The target is a UspA domain-containing protein from Cyanobacteriota: MYQKILVAMDMSDMTQEIFACALSLAQQQTQTRLLLLHVLSWEEDNSPLPIPPDLTQLYPAAGNDSTLESWRLQWQEFEQAGLAMLQSYSQNALEDGIQTEYQQITGSAGRTICKVAKEWLADLIIIGHRGRSGFQELLLGSVSNYVLHHAPCSVLIVQLKHSP

The starting design is an 86-residue helical minibinder: SSPLVQALINYLNFLQDFWGKEVFAEFIADKLKKLDDPDLLRQIGVTKEDLDDNDKYIRVADAFMKFLKEDADDSDVKDFLKTFHQ

Predicted structure:
């Protein structure tokens, strides 16, 4: 019985299944609300985080406004894509009669998830974990591991066996 | 300082302007944690516990940027850049 479910989302293919799990839990209860959280993280696989150029180019790139402005624009596009994702999933939940909010916050994924869960008084955190074959399937990623050790509430890990 | 050190400083100043001071400081704390260099932390007056203390992140980032400006060499830059590969 969960009343306030924090759903950690990113721009990966795991997010659709994570959201489906959250929606399924919320639909089985009458007063559950969702908070959809996208952490804009330098850790996210699809992040356009400015990667330091080759060492011989770092010096000119640091003084070249057009290179830095291009990276700024890429990050802004990533932000806007994430907001569009959050709005779309939030609208889907609201159309099913589920009270839903969303937030987008830049920062370290694990720390931000736990901080928001504490501040919002979440009673469940839902996060994803991409499993790999064999022994590595049992190992948690750094975000999942951090959240399990620091979460202020119960944690549900949605595990995917492989990615495309 | 050397051209390579100055280039890192300029890149990090761009990230700070880009994200704001608080997010930048968290990023620096995470990079220093991944670097895992106790001698560097001792040199800049930062403890390992400071890297997990959100209230200390701005001071940690300031100490690291000061180190880059005053004491760092090309080896320090190369070590820092390795944190971007895992």
């Amino acid at each position: 019985m969960y009343q306030k479910i924090l759903v950690a989302m990113d721009m990966s293919d795991m997010t659709q299944e994570i959201f489906a799990c959250a929606l399924s839990l919320a639909q089985q209860q009458t007063q559950t609300r969702l908070l959809l959280l996208h952490v804009l993280s330098w850790e996210e696989d699809n992040s356009p985080l400015p990667i330091p150029p080759d060492l011989t180019q770092l010096y000119p790139a640091a003084g070249n406004d057009s290179t830095l402005e291009s990276w700024r624009l890429q990050w802004q596009e990533f932000e806007q894509a994430g907001l569009a994702m959050l709005q779309s999933y939030s609208q889907n939940a609201l159309e099913d009669g589920i009270q839903t909010e969303y937030q987008q916050i830049t920062g370290s994924a694990g720390r931000t998830i736990c901080k928001v869960a504490k501040e919002w008084l979440a009673d469940l955190i839902i996060i994803g974990h991409r499993g790999r074959s064999g022994f590595q399937e049992l190992l948690l990623g750094s975000v999942s591991n951090y959240v399990l050790h620091h979460a202020p509430c119960s944690v549900l890990i949605v595990q995917l066996k492989h990615s495309p | 300082s050397s051209p390579l050190v100055q280039a890192l400083i300029n890149y990090l100043n761009f990230l700070q302007d880009f994200w704001g001071k608080e997010v930048f400081a968290e990023f620096i704390a995470d990079k220093l944690k991944k670097l895992d260099d106790p001698d560097l932390l001792r040199q800049i007056g930062v403890t390992k516990e400071d890297l997990d203390d959100n209230d200390k992140y701005i001071r940690v980032a300031d100490a690291f940027m000061k180190f880059l400006k005053e004491d760092a060499d090309d080896s320090d830059v190369k070590d820092f850049l390795k944190t971007f590969h895992q």

The site has a largely hydrophobic side and a more charged one. Helix 1 of the binder lies against a target loop carrying P50 and P52 and against the target's helical residues L55, L68, W71 and W75. Helix 2 crosses target W42 and the stretch from T106 to S108, near the target's positively charged R111 and K115.

All structures and outcomes here are model predictions, untested by experiment. Each mutant is made from and compared with the working design, the best one so far, and every swap is in the binder.

## Mutant 1: K33D

What is your best estimate: does K33D strengthen, weaken or preserve binding? It preserves binding, by the computed estimate.

In helix 2, the binder's K33 sits near the like charge of target R111, and aspartate turns that pairing into a salt bridge. However, binder Y11, L15 and Y57 each lose some packing, which may offset the benefit. The working design keeps K33.

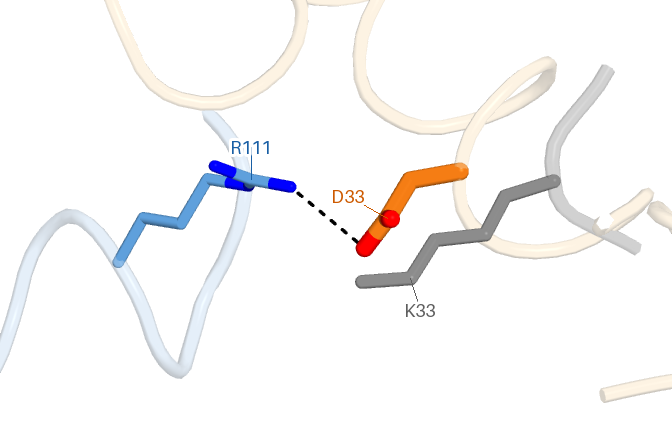
K33D beside target R111, with the old side chain in gray, the new one in orange and the target in blue. Here and below, any dashes link polar atoms that lie close in one sampled model; the text counts only contacts that most of the models share.

## Mutant 2: Y11L

If we make Y11L, do we lose predicted affinity? No, it stays about level.

The binder's Y11, in helix 1, hydrogen-bonds to the backbone of target P50 and rests against P50, P52 and W71. Leucine has no hydroxyl and only grazes target L55, L58 and L68. The tyrosine's contacts therefore seem dispensable in this design, but the swap brings no advantage and is set aside.

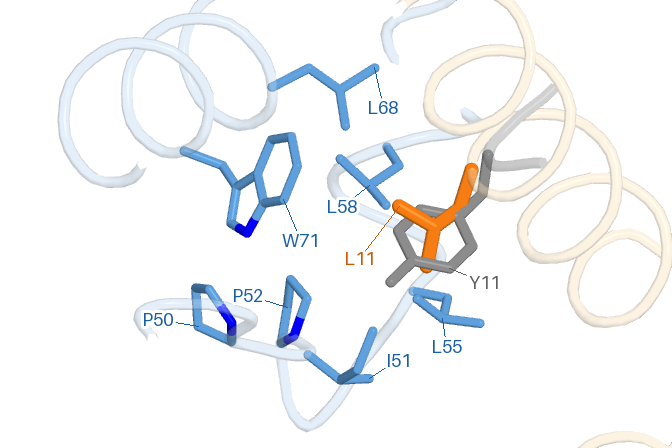
Y11L among target P50, P52, L55, L58, L68 and W71.

## Mutant 3: E26K

Gain, loss or no change from E26K? A large loss in predicted binding.

The binder's E26, in helix 2, lies against target W42, G107 and S108, hydrogen-bonds to the S108 backbone and forms a salt bridge with R111. Lysine keeps none of this and brings a positive charge close to target K115. Binder D30 also loses its bridge to R111. This basic patch probably needs an acidic partner, and E26 stays.

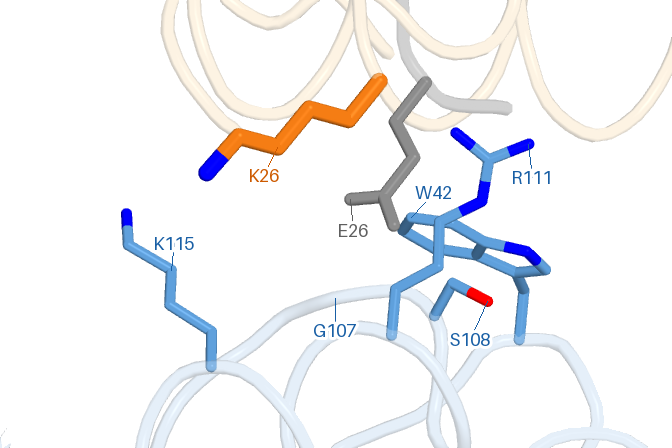
E26K with target W42, G107, S108, R111 and K115.

## Mutant 4: V23R

Is the V23R mutant predicted to bind the target more strongly? No, it is expected to bind far more weakly.

The binder's V23, in helix 2, fits against target W42 and T106. Arginine keeps touching T106 and hydrogen-bonds to its backbone, but leaves W42. Hydrogen bonds from binder E26 to target S108 and binder Y57 to target R111 also disappear. A long, charged side chain seems to disturb a spot suited to a compact, nonpolar one, so V23 stays.

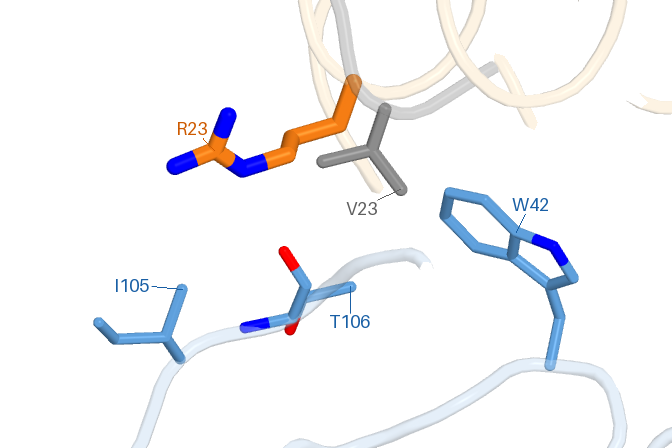
V23R with target W42, I105 and T106.

## Mutant 5: N10D

Would you estimate that N10D strengthens, weakens or preserves binding? It preserves binding, according to the prediction.

The binder's N10, in helix 1, only brushes target A62, and aspartate makes no lasting contact. Nearby, binder A7 and L8 gain packing against target L55 while binder Y11 and L15 lose some against the target's prolines. Position 10 appears to contribute little here, and the swap is not kept.

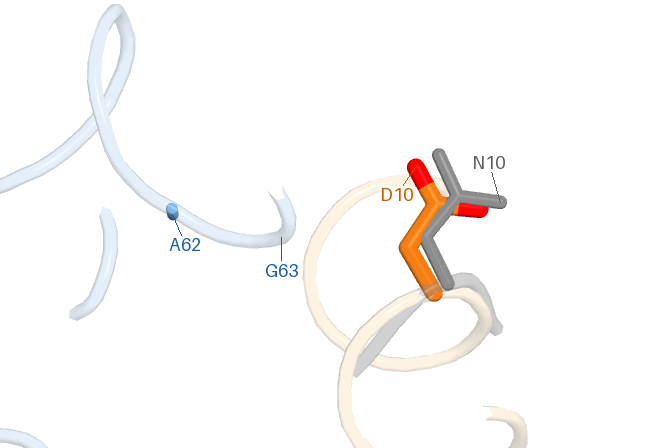
N10D near target A62 and G63.

## Mutant 6: F18Y

If we make F18Y, do we lose affinity? No, predicted affinity is kept.

Either ring at this helix 1 position rests on target R72 and W75. The tyrosine hydroxyl adds a hydrogen bond to target E79, which may do little more than replace bonds both groups would make with water. The working design retains F18.

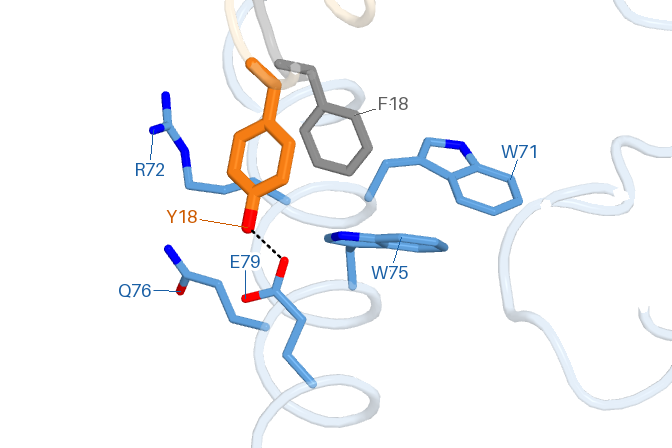
F18Y with target W71, R72, W75, Q76 and E79.

## Mutant 7: D17N, D30N and K78F

Gain, loss or no change from D17N, D30N and K78F together? A loss in modelled affinity.

Binder position 17, in helix 1, has no stable target contact either way. In helix 2, D30 hydrogen-bonds to target W42 and pairs with R111, despite the nearby negative charge of target E43. Asparagine gives up both bonds. In helix 6, F78 settles against target L55, which lysine hardly reaches. Losing D30's bonds is a plausible cause, though no mutant isolates it. All three swaps are dropped.

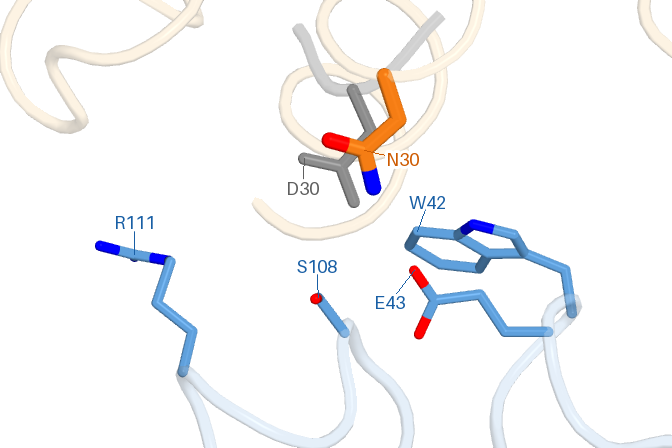
D30N with target W42, E43, S108 and R111.

## Mutant 8: F27I

Is the F27I mutant predicted to bind more strongly? No, the prediction is weaker binding.

Both side chains at this helix 2 position touch target W42, but branched isoleucine may match tryptophan less well than a flat ring does. Helix 1 contacts also shift: binder A7 and L8 gain packing, while P3, L4 and Y11 lose some. The cost could thus involve how the whole binder sits. F27 stays.

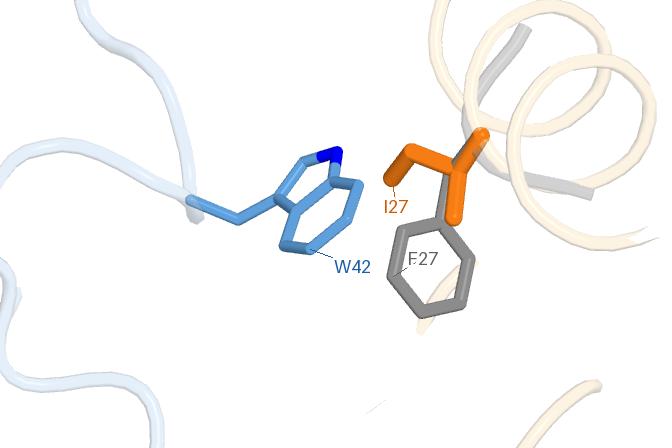
F27I beside target W42.

## Mutant 9: N10Q, K78M and L81F

By your best estimate, do N10Q, K78M and L81F together strengthen, weaken or preserve binding? They are predicted to preserve it.

The binder's Q10 only skims target A62 and G63. In helix 6, M78 gains packing against target L55, and F81 reaches target P52, D54, L55 and L58, where leucine meets only L55. Binder L15 loses contact with target P50. The extra hydrophobic contact brings no evident net benefit, and none of the swaps is kept.

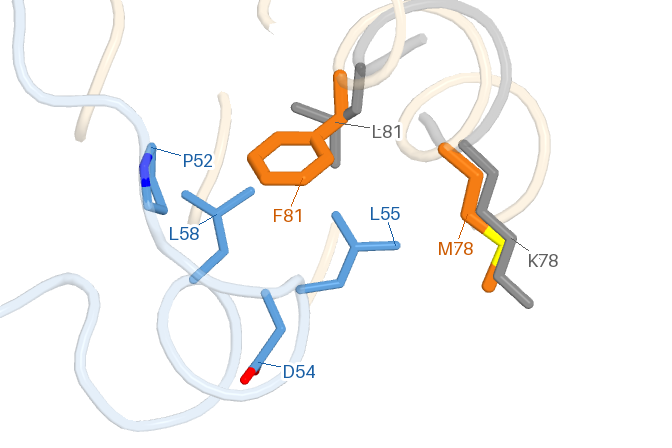
L81F and K78M with target P52, D54, L55 and L58.

## Mutant 10: Y57L

If we make Y57L, do we lose affinity? No, we gain a great deal of predicted affinity.

The binder's Y57, in helix 5, lies against target R111 and hydrogen-bonds to it. Leucine keeps only the packing. Meanwhile, binder E26 gains contact with R111 and a salt bridge to target K115, and the backbone of binder L51 hydrogen-bonds to R111. The smaller side chain may let this basic patch settle better against the binder. The L51 bond alone is an unlikely explanation, since it also appears with K33D. Y57L enters the working design.

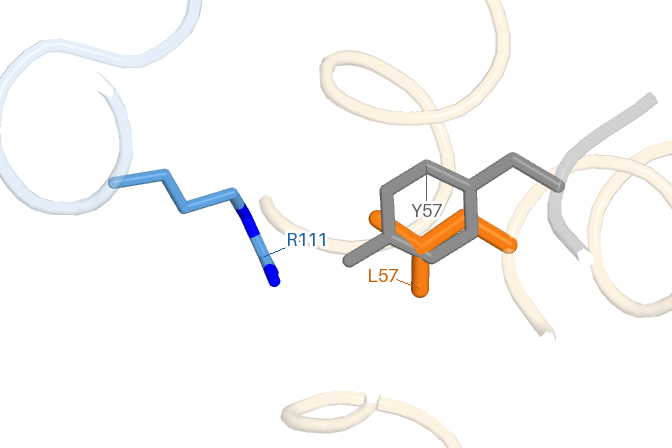
Y57L beside target R111.

## Mutant 11: P3F

Gain, loss or no change from P3F? Essentially no change in computed affinity.

In the working design, P3 at the start of helix 1 makes only glancing contact with target Y59. Phenylalanine rests more fully against that ring, but binder L4 loses contact with target L55. One contact may simply be traded for another, and P3 remains.

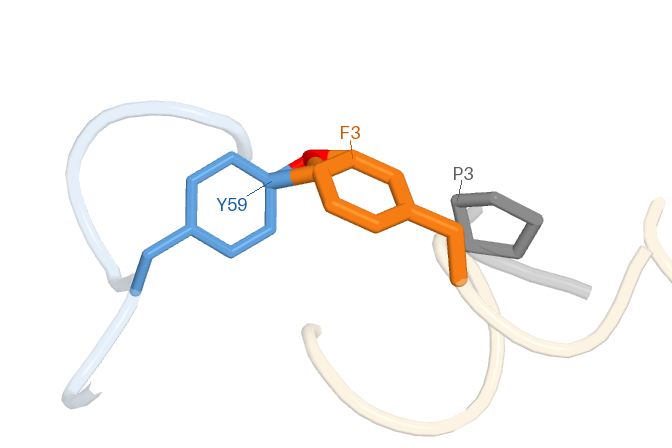
P3F beside target Y59.

## Mutant 12: W19F

Is the W19F mutant predicted to bind more strongly? No, it appears comparable.

The binder's W19, in helix 1, nestles against target W42, L49 and W75. Phenylalanine keeps both tryptophan contacts and touches target T106 instead of L49. A smaller aromatic ring seems sufficient, though no better, so the working design keeps W19.

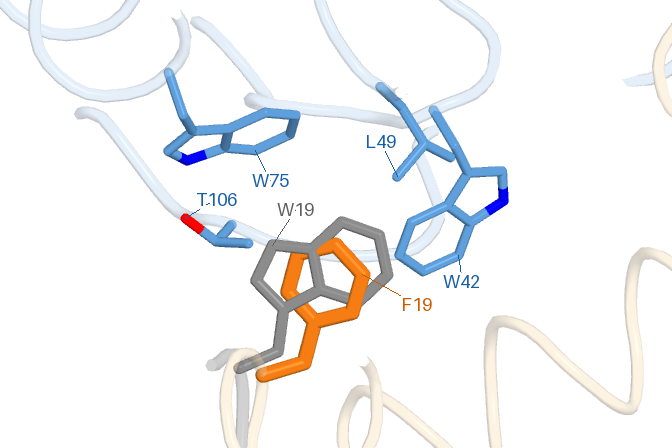
W19F with target W42, L49, W75 and T106.

## Mutant 13: L15W, D52H and N54D

Do you expect L15W, D52H and N54D together to strengthen, weaken or preserve binding? They weaken it, by the computed estimate.

In helix 1, tryptophan adds target W71 and W75 to leucine's contact with L49. Binder position 52, in helix 4, scarcely meets the target either way. In helix 5, N54D replaces a hydrogen bond to target R111 with salt bridges to R111 and K115, while binder L57 loses its packing against R111. That loss or crowding by tryptophan could matter, but these mostly favorable-looking contacts do not settle the cause. The swaps are discarded.

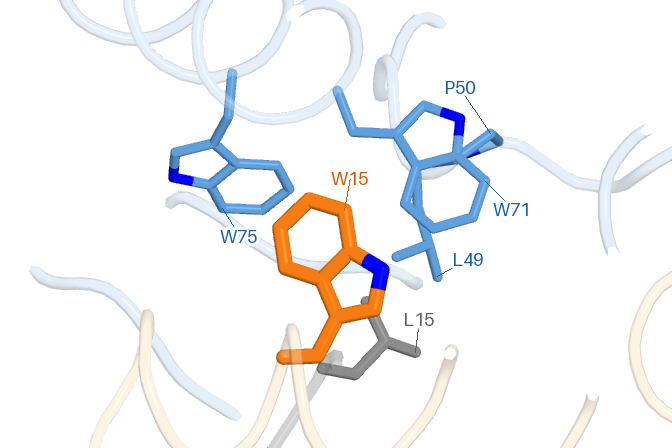
L15W with target L49, P50, W71 and W75.

## Mutant 14: F84V

If we make F84V, do we lose affinity? No, predicted affinity rises.

The binder's F84, in helix 6, touches target I51, whereas valine touches both P50 and I51. Binder L15 and F27 also gain contact with P50, although binder D30 loses its hydrogen bond to target W42. Removing the bulky ring may let the target loop fit more snugly. F84V joins Y57L in the working design.

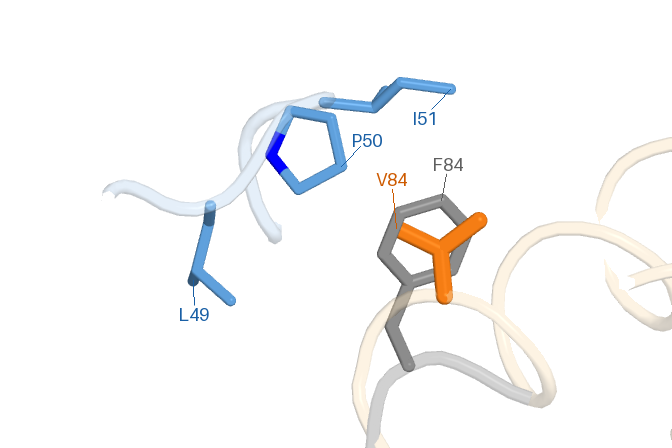
F84V with target L49, P50 and I51.

## Mutant 15: Y11H, K31N and L81V

Gain, loss or no change from Y11H, K31N and L81V together? A gain in predicted binding.

In the working design, Y11 touches target P52, L55, G63, T67 and L68 without a hydrogen bond. Histidine hydrogen-bonds to target Y59 and the P50 backbone, and lies against I51, P52 and Y59. Binder position 31, in helix 2, only grazes target W42 either way. In helix 6, V81 keeps contact with target I51 but leaves L55, and binder F80 now meets I51 too.

Histidine's bonds may help, as may a smaller residue at 81, but the effects cannot be separated, and Y11L gives up a bond to P50 at no evident cost. All three swaps are carried forward.

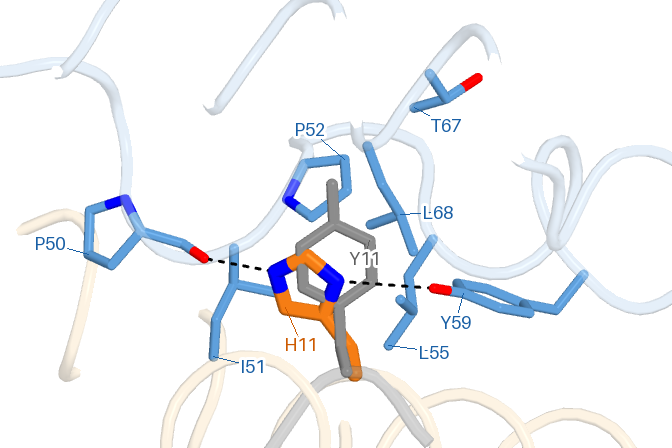
Y11H among target P50, I51, P52, L55, Y59, T67 and L68.

## What the predictions favor

The best design overall carries Y11H, K31N, Y57L, L81V and F84V. Its interface is confidently modelled, and it is predicted to bind far better than the start.

Its sequence is: SSPLVQALINHLNFLQDFWGKEVFAEFIADNLKKLDDPDLLRQIGVTKEDLDDNDKLIRVADAFMKFLKEDADDSDVKDFVKTVHQ

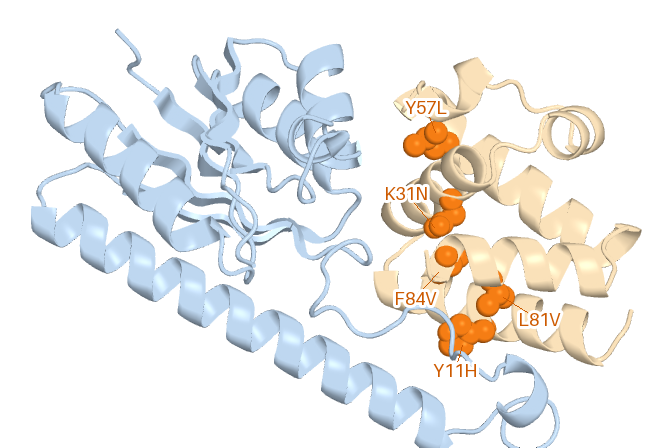
The final complex, with the target in pale blue, the binder in pale orange and side chains that differ from the start as orange spheres.

At the target's R111 and K115, the predictions favor glutamate at binder position 26 and leucine over tyrosine at 57. Aspartate at 30 also looks useful, on less direct evidence. Against target W42, they favor compact, nonpolar V23 and aromatic F27. The binder's F14, F18 and W19 cover the target helix around W71 and W75, with tyrosine tolerated at 18 and phenylalanine at 19. Along the target loop from P50 to P52, valine is favored over phenylalanine at binder position 84, and H11 and V81 do well in combination with N31.

The clearest things to avoid are lysine at binder position 26 and arginine at 23, followed by isoleucine at 27. Added bulk, salt bridges or hydrogen bonds do not reliably improve predicted binding. This target seems to reward side chains sized so that their neighbors can also reach it.